Scientist: The target is RHINO, from the melanogaster subgroup: GSTKPFGVNRGLDLDKILHCYQMNDDLFMFVTWKGCSSIDAVHINDIKEAYPLQIIKYFESLRIIVPKGSGSGSGSGS

The starting antibody Fv, numbered sequentially along each chain, is: VH: DVQLQESGPGLVKPSQSLSLTCSVTGYSITSGDYWSWIRQFPGNKLEWMGYISYDGSTDFNPSLKSRFSITRDTSKNQFFLKLNSVTTEDTATYYCTRLEISSLLLDFWGQGTSVTVSS VL: DIQLTQTTSSLSASLGDRVTISCRASQDIKKILNWYQQKPDGTVKLLIYYASSLQSGVPSRFTASGSGRDYSLAISNLEQEDIATYFCQQMIQDPTTFGGGTKLEIK

Predicted structure:
Amino acid sequence: GSTKPFGVNRGLDLDKILHCYQMNDDLFMFVTWKGCSSIDAVHINDIKEAYPLQIIKYFESLRIIVPKGSGSGSGSGS
Amino acid sequence: DVQLQESGPGLVKPSQSLSLTCSVTGYSITSGDYWSWIRQFPGNKLEWMGYISYDGSTDFNPSLKSRFSITRDTSKNQFFLKLNSVTTEDTATYYCTRLEISSLLLDFWGQGTSVTVSS
Amino acid sequence: DIQLTQTTSSLSASLGDRVTISCRASQDIKKILNWYQQKPDGTVKLLIYYASSLQSGVPSRFTASGSGRDYSLAISNLEQEDIATYFCQQMIQDPTTFGGGTKLEIK
């Protein structure tokens, strides 16, 4: 059968990574594409070779907010 | 085309176990994707129950705690739900669905099977 | 868990009308919201994914939009086949959850 163009098969450049979602060992990125208004979910393995710096920057932008009174230091997470 | 079909008893007595089968055609449940159970209560509320993945890993809605399990028979291309110690609150229409891994969309649903828990 | 509220549980409209069905999330869900149609016989089909994208085979008279916590589905030029219950669903975090549904009837 034929494959409808979505995700990386659109042939478009990655615009933004909006959110990350994990199911078991599968990690997904919700992304937008340059020249397209659609949001796709893509497996990280489909974009990590082409867009490693954008993925790194996305994870660097995440932060863990520690509730007041916990006594723990802050850290970054995925 | 992928098709899903639920089967099982329509009436179960309280305290018994509910067992349902989802038969999948047109796609192998080991080739990809996540295979889910969703139920719909009287009054329309939908509740995701859990999934079994293409590699056999499972995860469940915490609301079902230890009463619920999902298993599969890959040779028959089927997956199953088992819900123990049912009460009338488990009366619902049960759907099996595919969560398609390349899109994370519930793109195919079975037709649903009605289960009444009654003495 | 993220709650999705569809405050209108049922609505009635005439053939050819335009209706709008609303869905409000308990928190920002970043447009990761889907719409489903459940026909009276119980069959369920995906209509709209990730706020505004039409699933293959869905007529263009279905449109959807929204951001943050507020989302809507609009159906223009209502047809008899649009008699159904419409559900929103968030997929931003586990567990995935659904709105309570909005039943559309054609008078």

All structures and effects on binding here are a model's presumably reasonable predictions, not measurements.

What happens with VH Tyr54His, VH Ile101Val and VL Tyr50Asp?

Colleague: The variant scores below the starting sequence and has no reliable pose. Originally, VH Tyr54 hydrogen-bonds to target Asp26, VH Ile101 rests against target Phe28, and VL Tyr50 covers target Phe30 and Ile39. A charge beside that hydrophobic pair may be costly, but the mutations can't be separated.

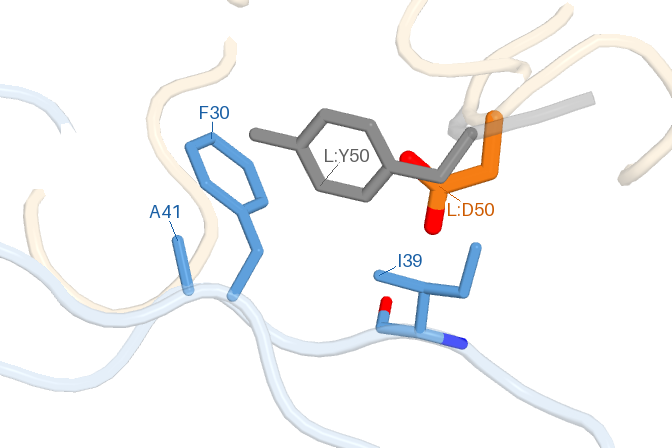
VL Tyr50Asp near target Phe30, Ile39 and Ala41, with the old side chain gray, the new one orange and target residues blue. These views use one predicted model apiece and draw its polar contacts as dashes; some don't hold up in repeat predictions, and the text doesn't count them.

Scientist: And VL Tyr50His alone?

Colleague: It is predicted to be very damaging, leaving the placement uncertain. Histidine is aromatic, but smaller and more polar than tyrosine, so it probably covers target Phe30 and Ile39 poorly.

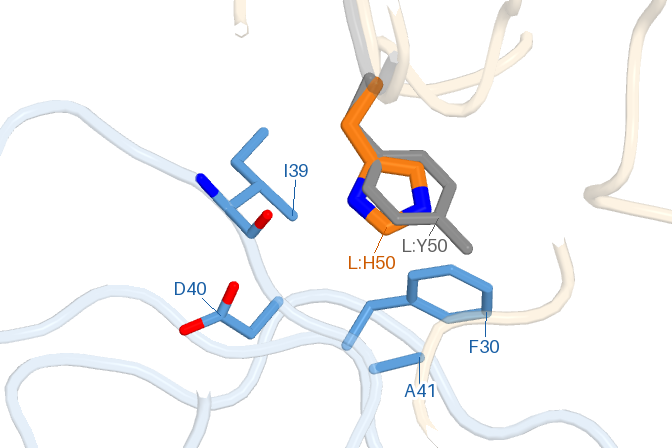
VL Tyr50His laid onto the earlier pose, near target Phe30, Ile39, Asp40 and Ala41.

Scientist: How about VH Tyr34Phe, VL Ile32Val and VL Ile92Asp?

Colleague: The modelled interface deteriorates, and the pose shifts. VH Phe34 lies against target Met23 and Phe28 but lacks the hydroxyl that bonded to target Asp26 and the Met23 backbone. The shorter VL Val32 keeps target His19 and loses Phe30, while VL Asp92 adds a hydrogen bond to His19. The losses apparently outweigh the gains.

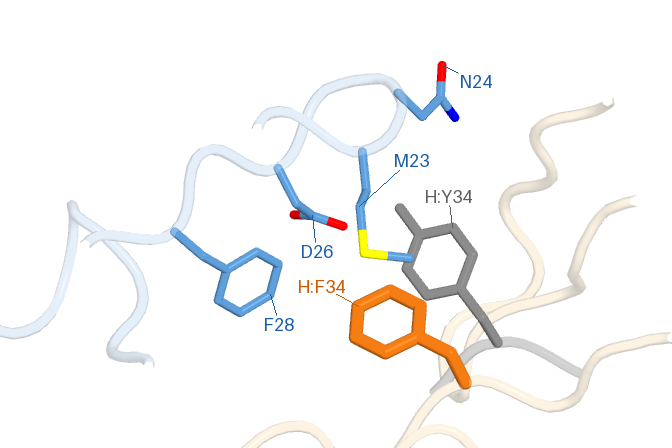
VH Tyr34Phe with target Met23, Asn24, Asp26 and Phe28.

Scientist: What about just VH Tyr34Ile?

Colleague: That scores far below the parent sequence, with no dependable pose. Isoleucine offers neither a ring to lay on target Met23 nor a hydroxyl for target Asp26, and both may matter.

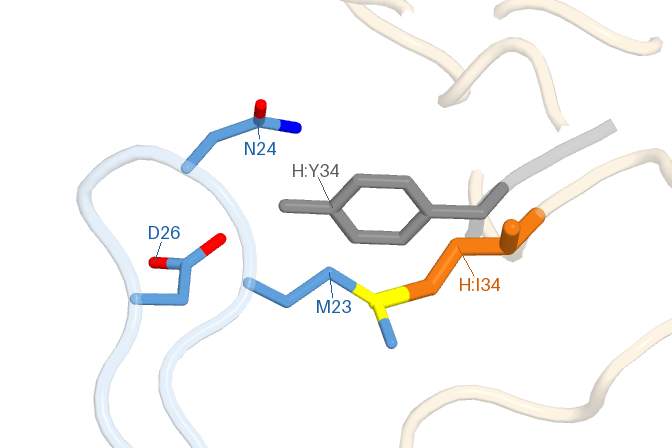
VH Tyr34Ile beside target Met23, Asn24 and Asp26.

Scientist: Take VH Asp59Asn, VL Ile92Val and VL Asp94Glu.

Colleague: The modelled interface improves, and this becomes the parent sequence. VH residue 59, previously without a steady contact, now grazes target Asn24. VL Val92 retains its packing and backbone hydrogen bond with target His19, and VL Glu94 stays against target Tyr21 without aspartate's hydrogen bond. Elsewhere, VL Lys30 gains a hydrogen bond to His19, while VH Asp55 comes near the like-charged target Asp25. These contacts don't single out a cause.

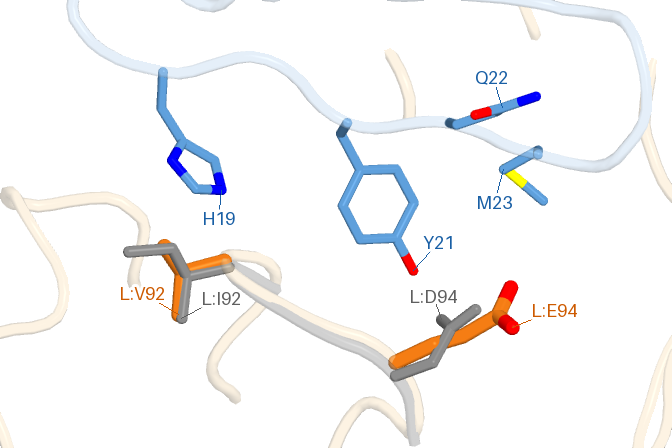
VL Ile92Val and VL Asp94Glu with target His19, Tyr21, Gln22 and Met23.

Scientist: What do VH Leu104Pro, VL Ile32Leu and VL Val92Ile do?

Colleague: Together they are computed to be unfavorable. VH Leu104, in CDR-H3, sits against Phe28, Phe30 and Ala41 on the target's strands, and the compact proline misses Phe30. The VL replacements keep their partners, but hydrogen bonds from VH Tyr51 to target Asn24 and VL Lys30 to target His19 disappear. Thinner hydrophobic packing may contribute.

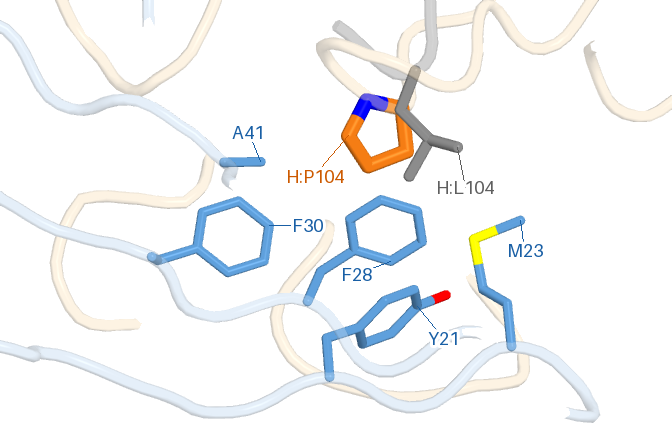
VH Leu104Pro among target Tyr21, Met23, Phe28, Phe30 and Ala41.

Scientist: And VH Asp55Lys?

Colleague: It is predicted to be advantageous and is carried forward. The aspartate in CDR-H2 sat close to target Asp25, negative against negative. Lysine only brushes that residue, so the benefit probably comes from relieving repulsion and matching the local charge.

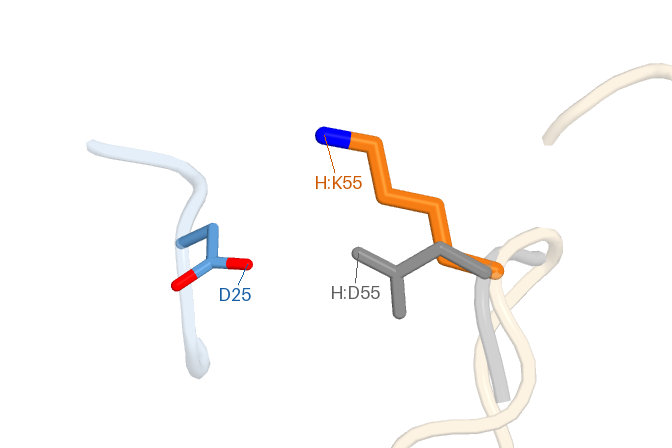
VH Asp55Lys next to target Asp25.

Scientist: How does a round with VH Tyr34Lys, Tyr51Arg and Ser103Asn go?

Colleague: It scores far below the parent sequence, and no pose is trustworthy. Both tyrosines lay against target Met23, with VH Tyr34 also bonding to target Asp26, and VH Ser103 touched target Phe6. Flexible, charged side chains probably make poor surroundings for methionine, even with acidic residues nearby.

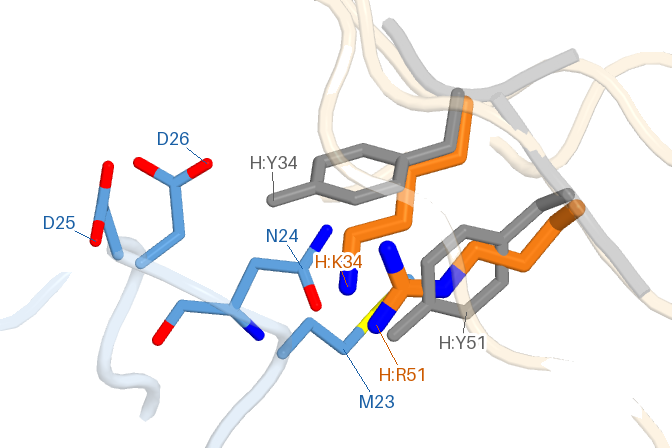
VH Tyr34Lys and Tyr51Arg laid onto the earlier pose, near target Met23, Asn24, Asp25 and Asp26.

Scientist: What of VH Ser102Arg, VL Gln55His and VL Val92Ile?

Colleague: They are predicted to be tolerated, without a gain, so the parent sequence stays. VH Arg102 trades serine's faint contact with target Phe6 and Ala41 for a salt bridge to target Asp46. VL residue 55 has no steady partner either way, and VL Ile92 holds target His19 as valine did. VL Glu94 gains a hydrogen bond to target Tyr21, but VL Lys30 leaves His19, so the effects may cancel.

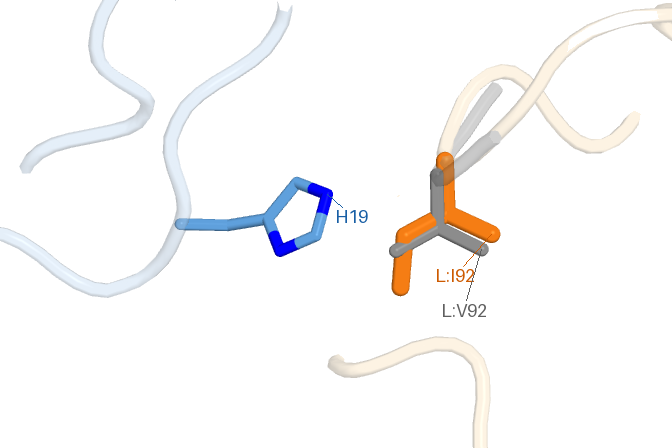
VL Val92Ile beside target His19.

Scientist: And VH Tyr51Ala with VL Tyr50Phe and VL Leu54Arg?

Colleague: That scores about level with the parent sequence and isn't kept. VH Ala51 gives up target Met23, and VL Arg54 loses a glancing contact with target Lys4. VL Phe50 still covers target Phe30, Ile39 and Ala41, and adds Asp40. This suggests that the ring matters more than the hydroxyl there, and that VH Tyr51 may be dispensable.

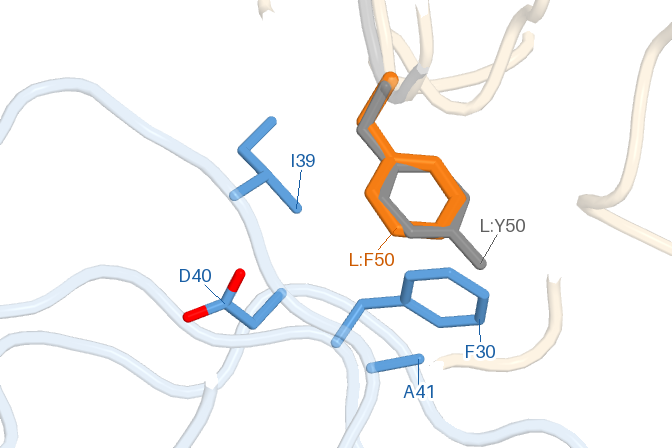
VL Tyr50Phe against target Phe30, Ile39, Asp40 and Ala41.

Scientist: What happens with VH Leu99Arg, VH Ser102Thr and VL Ile32Trp?

Colleague: The combination is computed to be favorable and becomes the parent sequence. VH Arg99 keeps leucine's contact with target Met23, and also lies along target Tyr21 and hydrogen-bonds to it. VH Thr102 settles against target Phe6 and forms a backbone-to-backbone hydrogen bond with Ala41. The broad VL Trp32 ring reaches target Leu18 as well as His19 and Phe30.

The pose shifts too. VH Lys55 gains a salt bridge to target Asp26, while hydrogen bonds from VH Tyr54 to Asp26 and VH Tyr34 to the target's Met23 backbone are lost. This round can't apportion the credit.

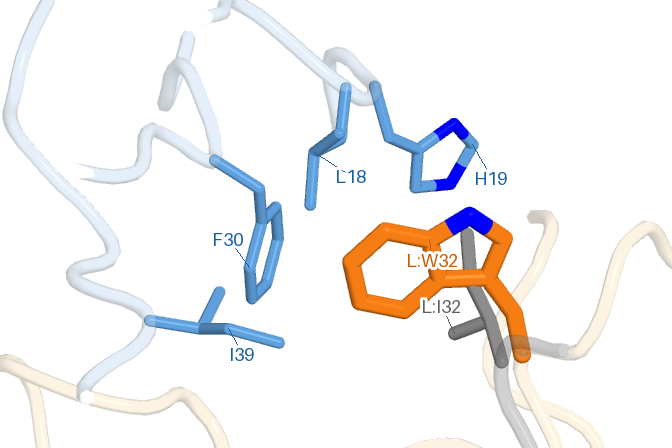
VL Ile32Trp with target Leu18, His19, Phe30 and Ile39, the old binder laid onto the new pose.

Scientist: How do VH Arg99Pro, Thr102Arg and Leu104Asn fare?

Colleague: The modelled interface deteriorates sharply, with another shift in pose. VH Pro99 loses target Tyr21 and Met23, and VH Arg102 touches target Phe6 and Ala41 without the backbone bond. VH Leu104 was nestled among target Tyr21, Met23, Phe28, Phe30 and Ala41, whereas the polar asparagine meets only Phe6. Vacating that hydrophobic center is a likely contributor.

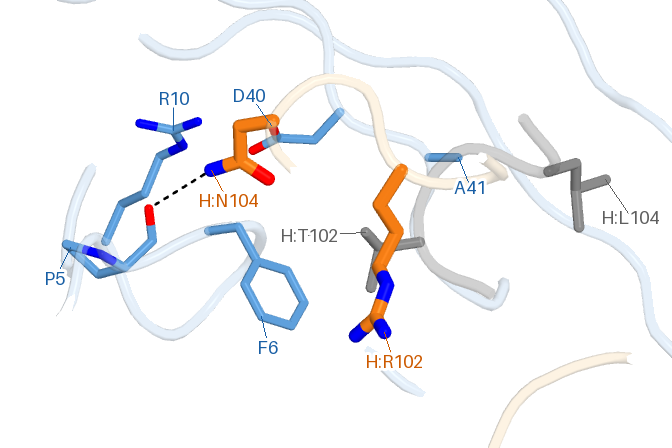
VH Leu104Asn and Thr102Arg near target Phe6, Asp40 and Ala41, the old binder laid onto the new pose.

Scientist: And VH Ile101Met?

Colleague: It is computed to be neutral, and isoleucine stays. Both side chains rest on target Phe28, which seems to accept either hydrophobic shape.

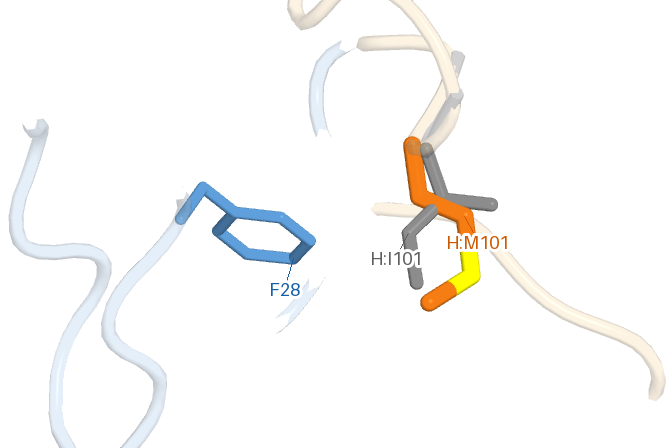
VH Ile101Met against target Phe28.

Scientist: What about VH Ser103Tyr, VH Leu104Ile and VL Tyr50Met?

Colleague: They are predicted to be strongly damaging, with no settled pose. VH Ser103 only skimmed target Phe30 and Ala41, and tyrosine might crowd them. VH Ile104 branches closer to the backbone than leucine, and VL Met50 removes the ring that now lies on target Leu18 and Ile39. Any of these could be responsible.

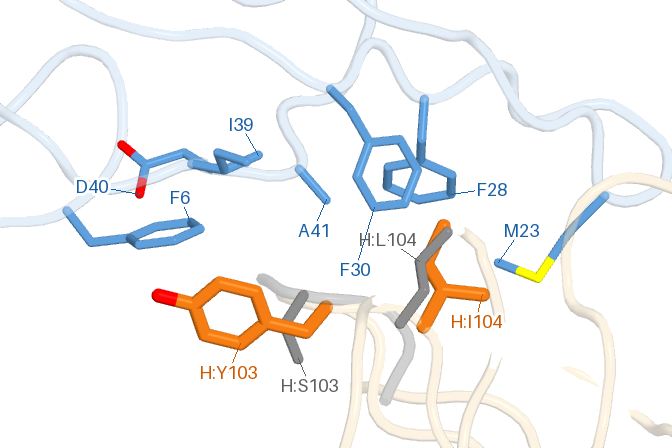
VH Leu104Ile and Ser103Tyr near target Phe6, Met23, Phe28, Phe30 and Ala41.

Scientist: Consider VH Leu104Ala, VL Val92Ile and VL Glu94Gln.

Colleague: This scores far below the parent sequence and can't be placed reliably. VL Val92 bonded to target His19 through its backbone, which isoleucine managed earlier, and VL Glu94 leaned on target Tyr21, as glutamine plausibly could. I suspect VH Ala104, too short to fill leucine's space between the target's aromatic rings.

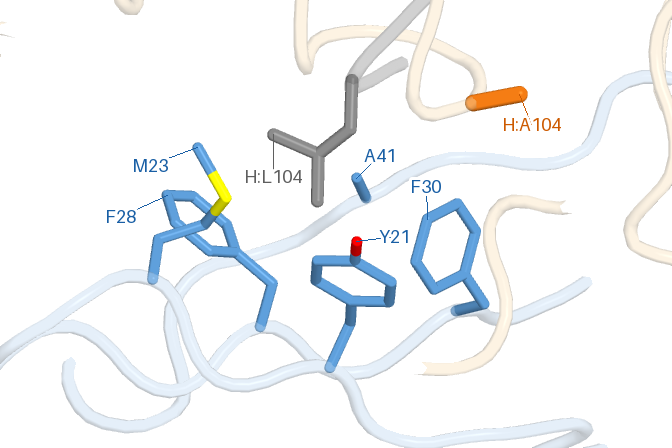
VH Leu104Ala laid onto the earlier pose, among target Tyr21, Met23, Phe28, Phe30 and Ala41.

Scientist: And VH Ser57Leu, VH Leu104Val and VL Trp32His?

Colleague: They are computed to be highly unfavorable, and the pose is again uncertain. VH Ser57 was only just in reach of target Asn24. The other mutations shrink side chains on either side of target Phe30, so lost packing is plausible, though neither is isolated.

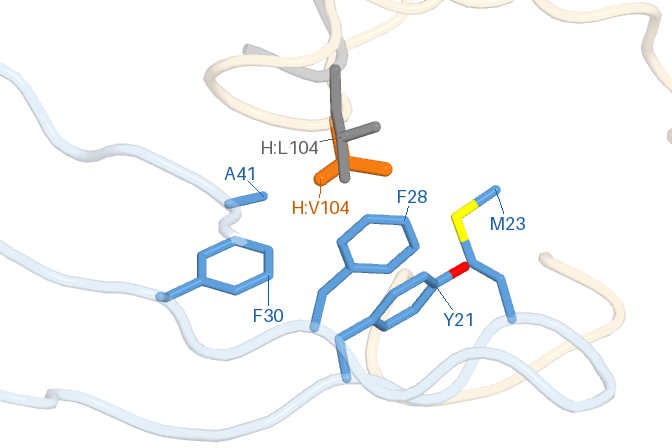
VH Leu104Val with target Tyr21, Met23, Phe28, Phe30 and Ala41.

Scientist: What does VH Thr102Ile do by itself?

Colleague: It scores below the parent sequence. Isoleucine keeps both the contact with target Phe6 and the backbone bond to Ala41, so local contacts don't explain the drop. Farther away, VH Asn59 meets target Asn24, while the salt bridge between VH Lys55 and target Asp26 is lost, which may matter.

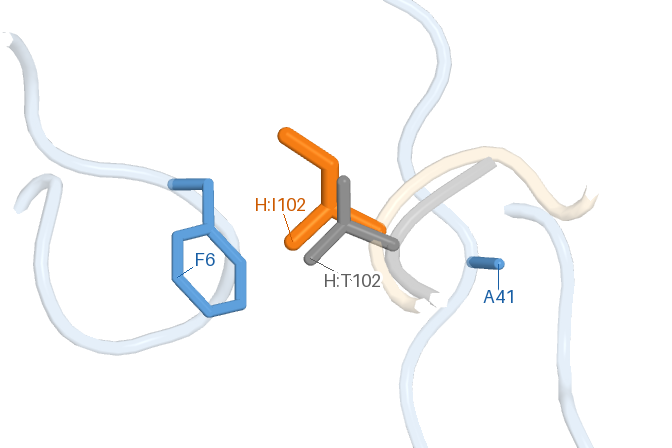
VH Thr102Ile beside target Phe6 and Ala41.

Scientist: And VL Trp32Leu?

Colleague: The modelled interface deteriorates greatly. Leucine still touches target His19 and Phe30 but doesn't reach Leu18, and VL Tyr50 loses Leu18 too. New contacts with target Asn24 don't compensate. Tryptophan's breadth therefore seems important, and probably contributed to the earlier gain.

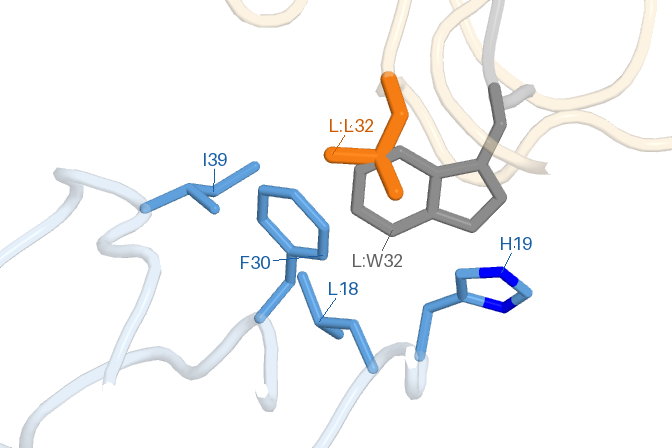
VL Trp32Leu with target Leu18, His19, Phe30 and Ile39.

Scientist: Which design is best overall?

Colleague: The one carrying VH Asp55Lys, Asp59Asn, Leu99Arg and Ser102Thr, with VL Ile32Trp, Ile92Val and Asp94Glu. It scores far above the start, and its interface is confidently predicted.

Its sequence is: VH: DVQLQESGPGLVKPSQSLSLTCSVTGYSITSGDYWSWIRQFPGNKLEWMGYISYKGSTNFNPSLKSRFSITRDTSKNQFFLKLNSVTTEDTATYYCTRREITSLLLDFWGQGTSVTVSS VL: DIQLTQTTSSLSASLGDRVTISCRASQDIKKWLNWYQQKPDGTVKLLIYYASSLQSGVPSRFTASGSGRDYSLAISNLEQEDIATYFCQQMVQEPTTFGGGTKLEIK

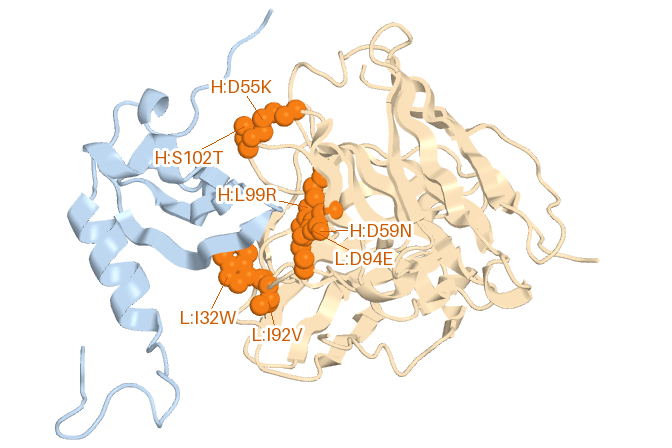
The final complex, with the target pale blue, the binder pale orange and side chains that differ from the start as orange spheres.

Scientist: So what does this target want from a binder?

Colleague: The predictions favor hydrophobic and aromatic cover across its strands. VH Leu104 fills the center among target Tyr21, Met23, Phe28, Phe30 and Ala41. Every variant replacing it scores lower, though always alongside other mutations. VL 32 favors tryptophan, spanning target Leu18, His19 and Phe30, and VL 50 favors tyrosine or probably phenylalanine over target Ile39. VH 34 favors tyrosine, with its ring on target Met23 and its hydroxyl to Asp26, while VH 101 accepts isoleucine or methionine against target Phe28.

Around that center, the predictions favor lysine at VH 55 near target Asp25 and Asp26, and threonine over isoleucine at VH 102. VH Arg99 against target Tyr21 and the VL 92 backbone bond to target His19 also belong to the best design, though their separate worth is unknown. The changes to avoid are an acidic residue beside the target's aspartates, loss of the tyrosine at VH 34, and smaller or more polar side chains at VH 104, VL 32 and VL 50.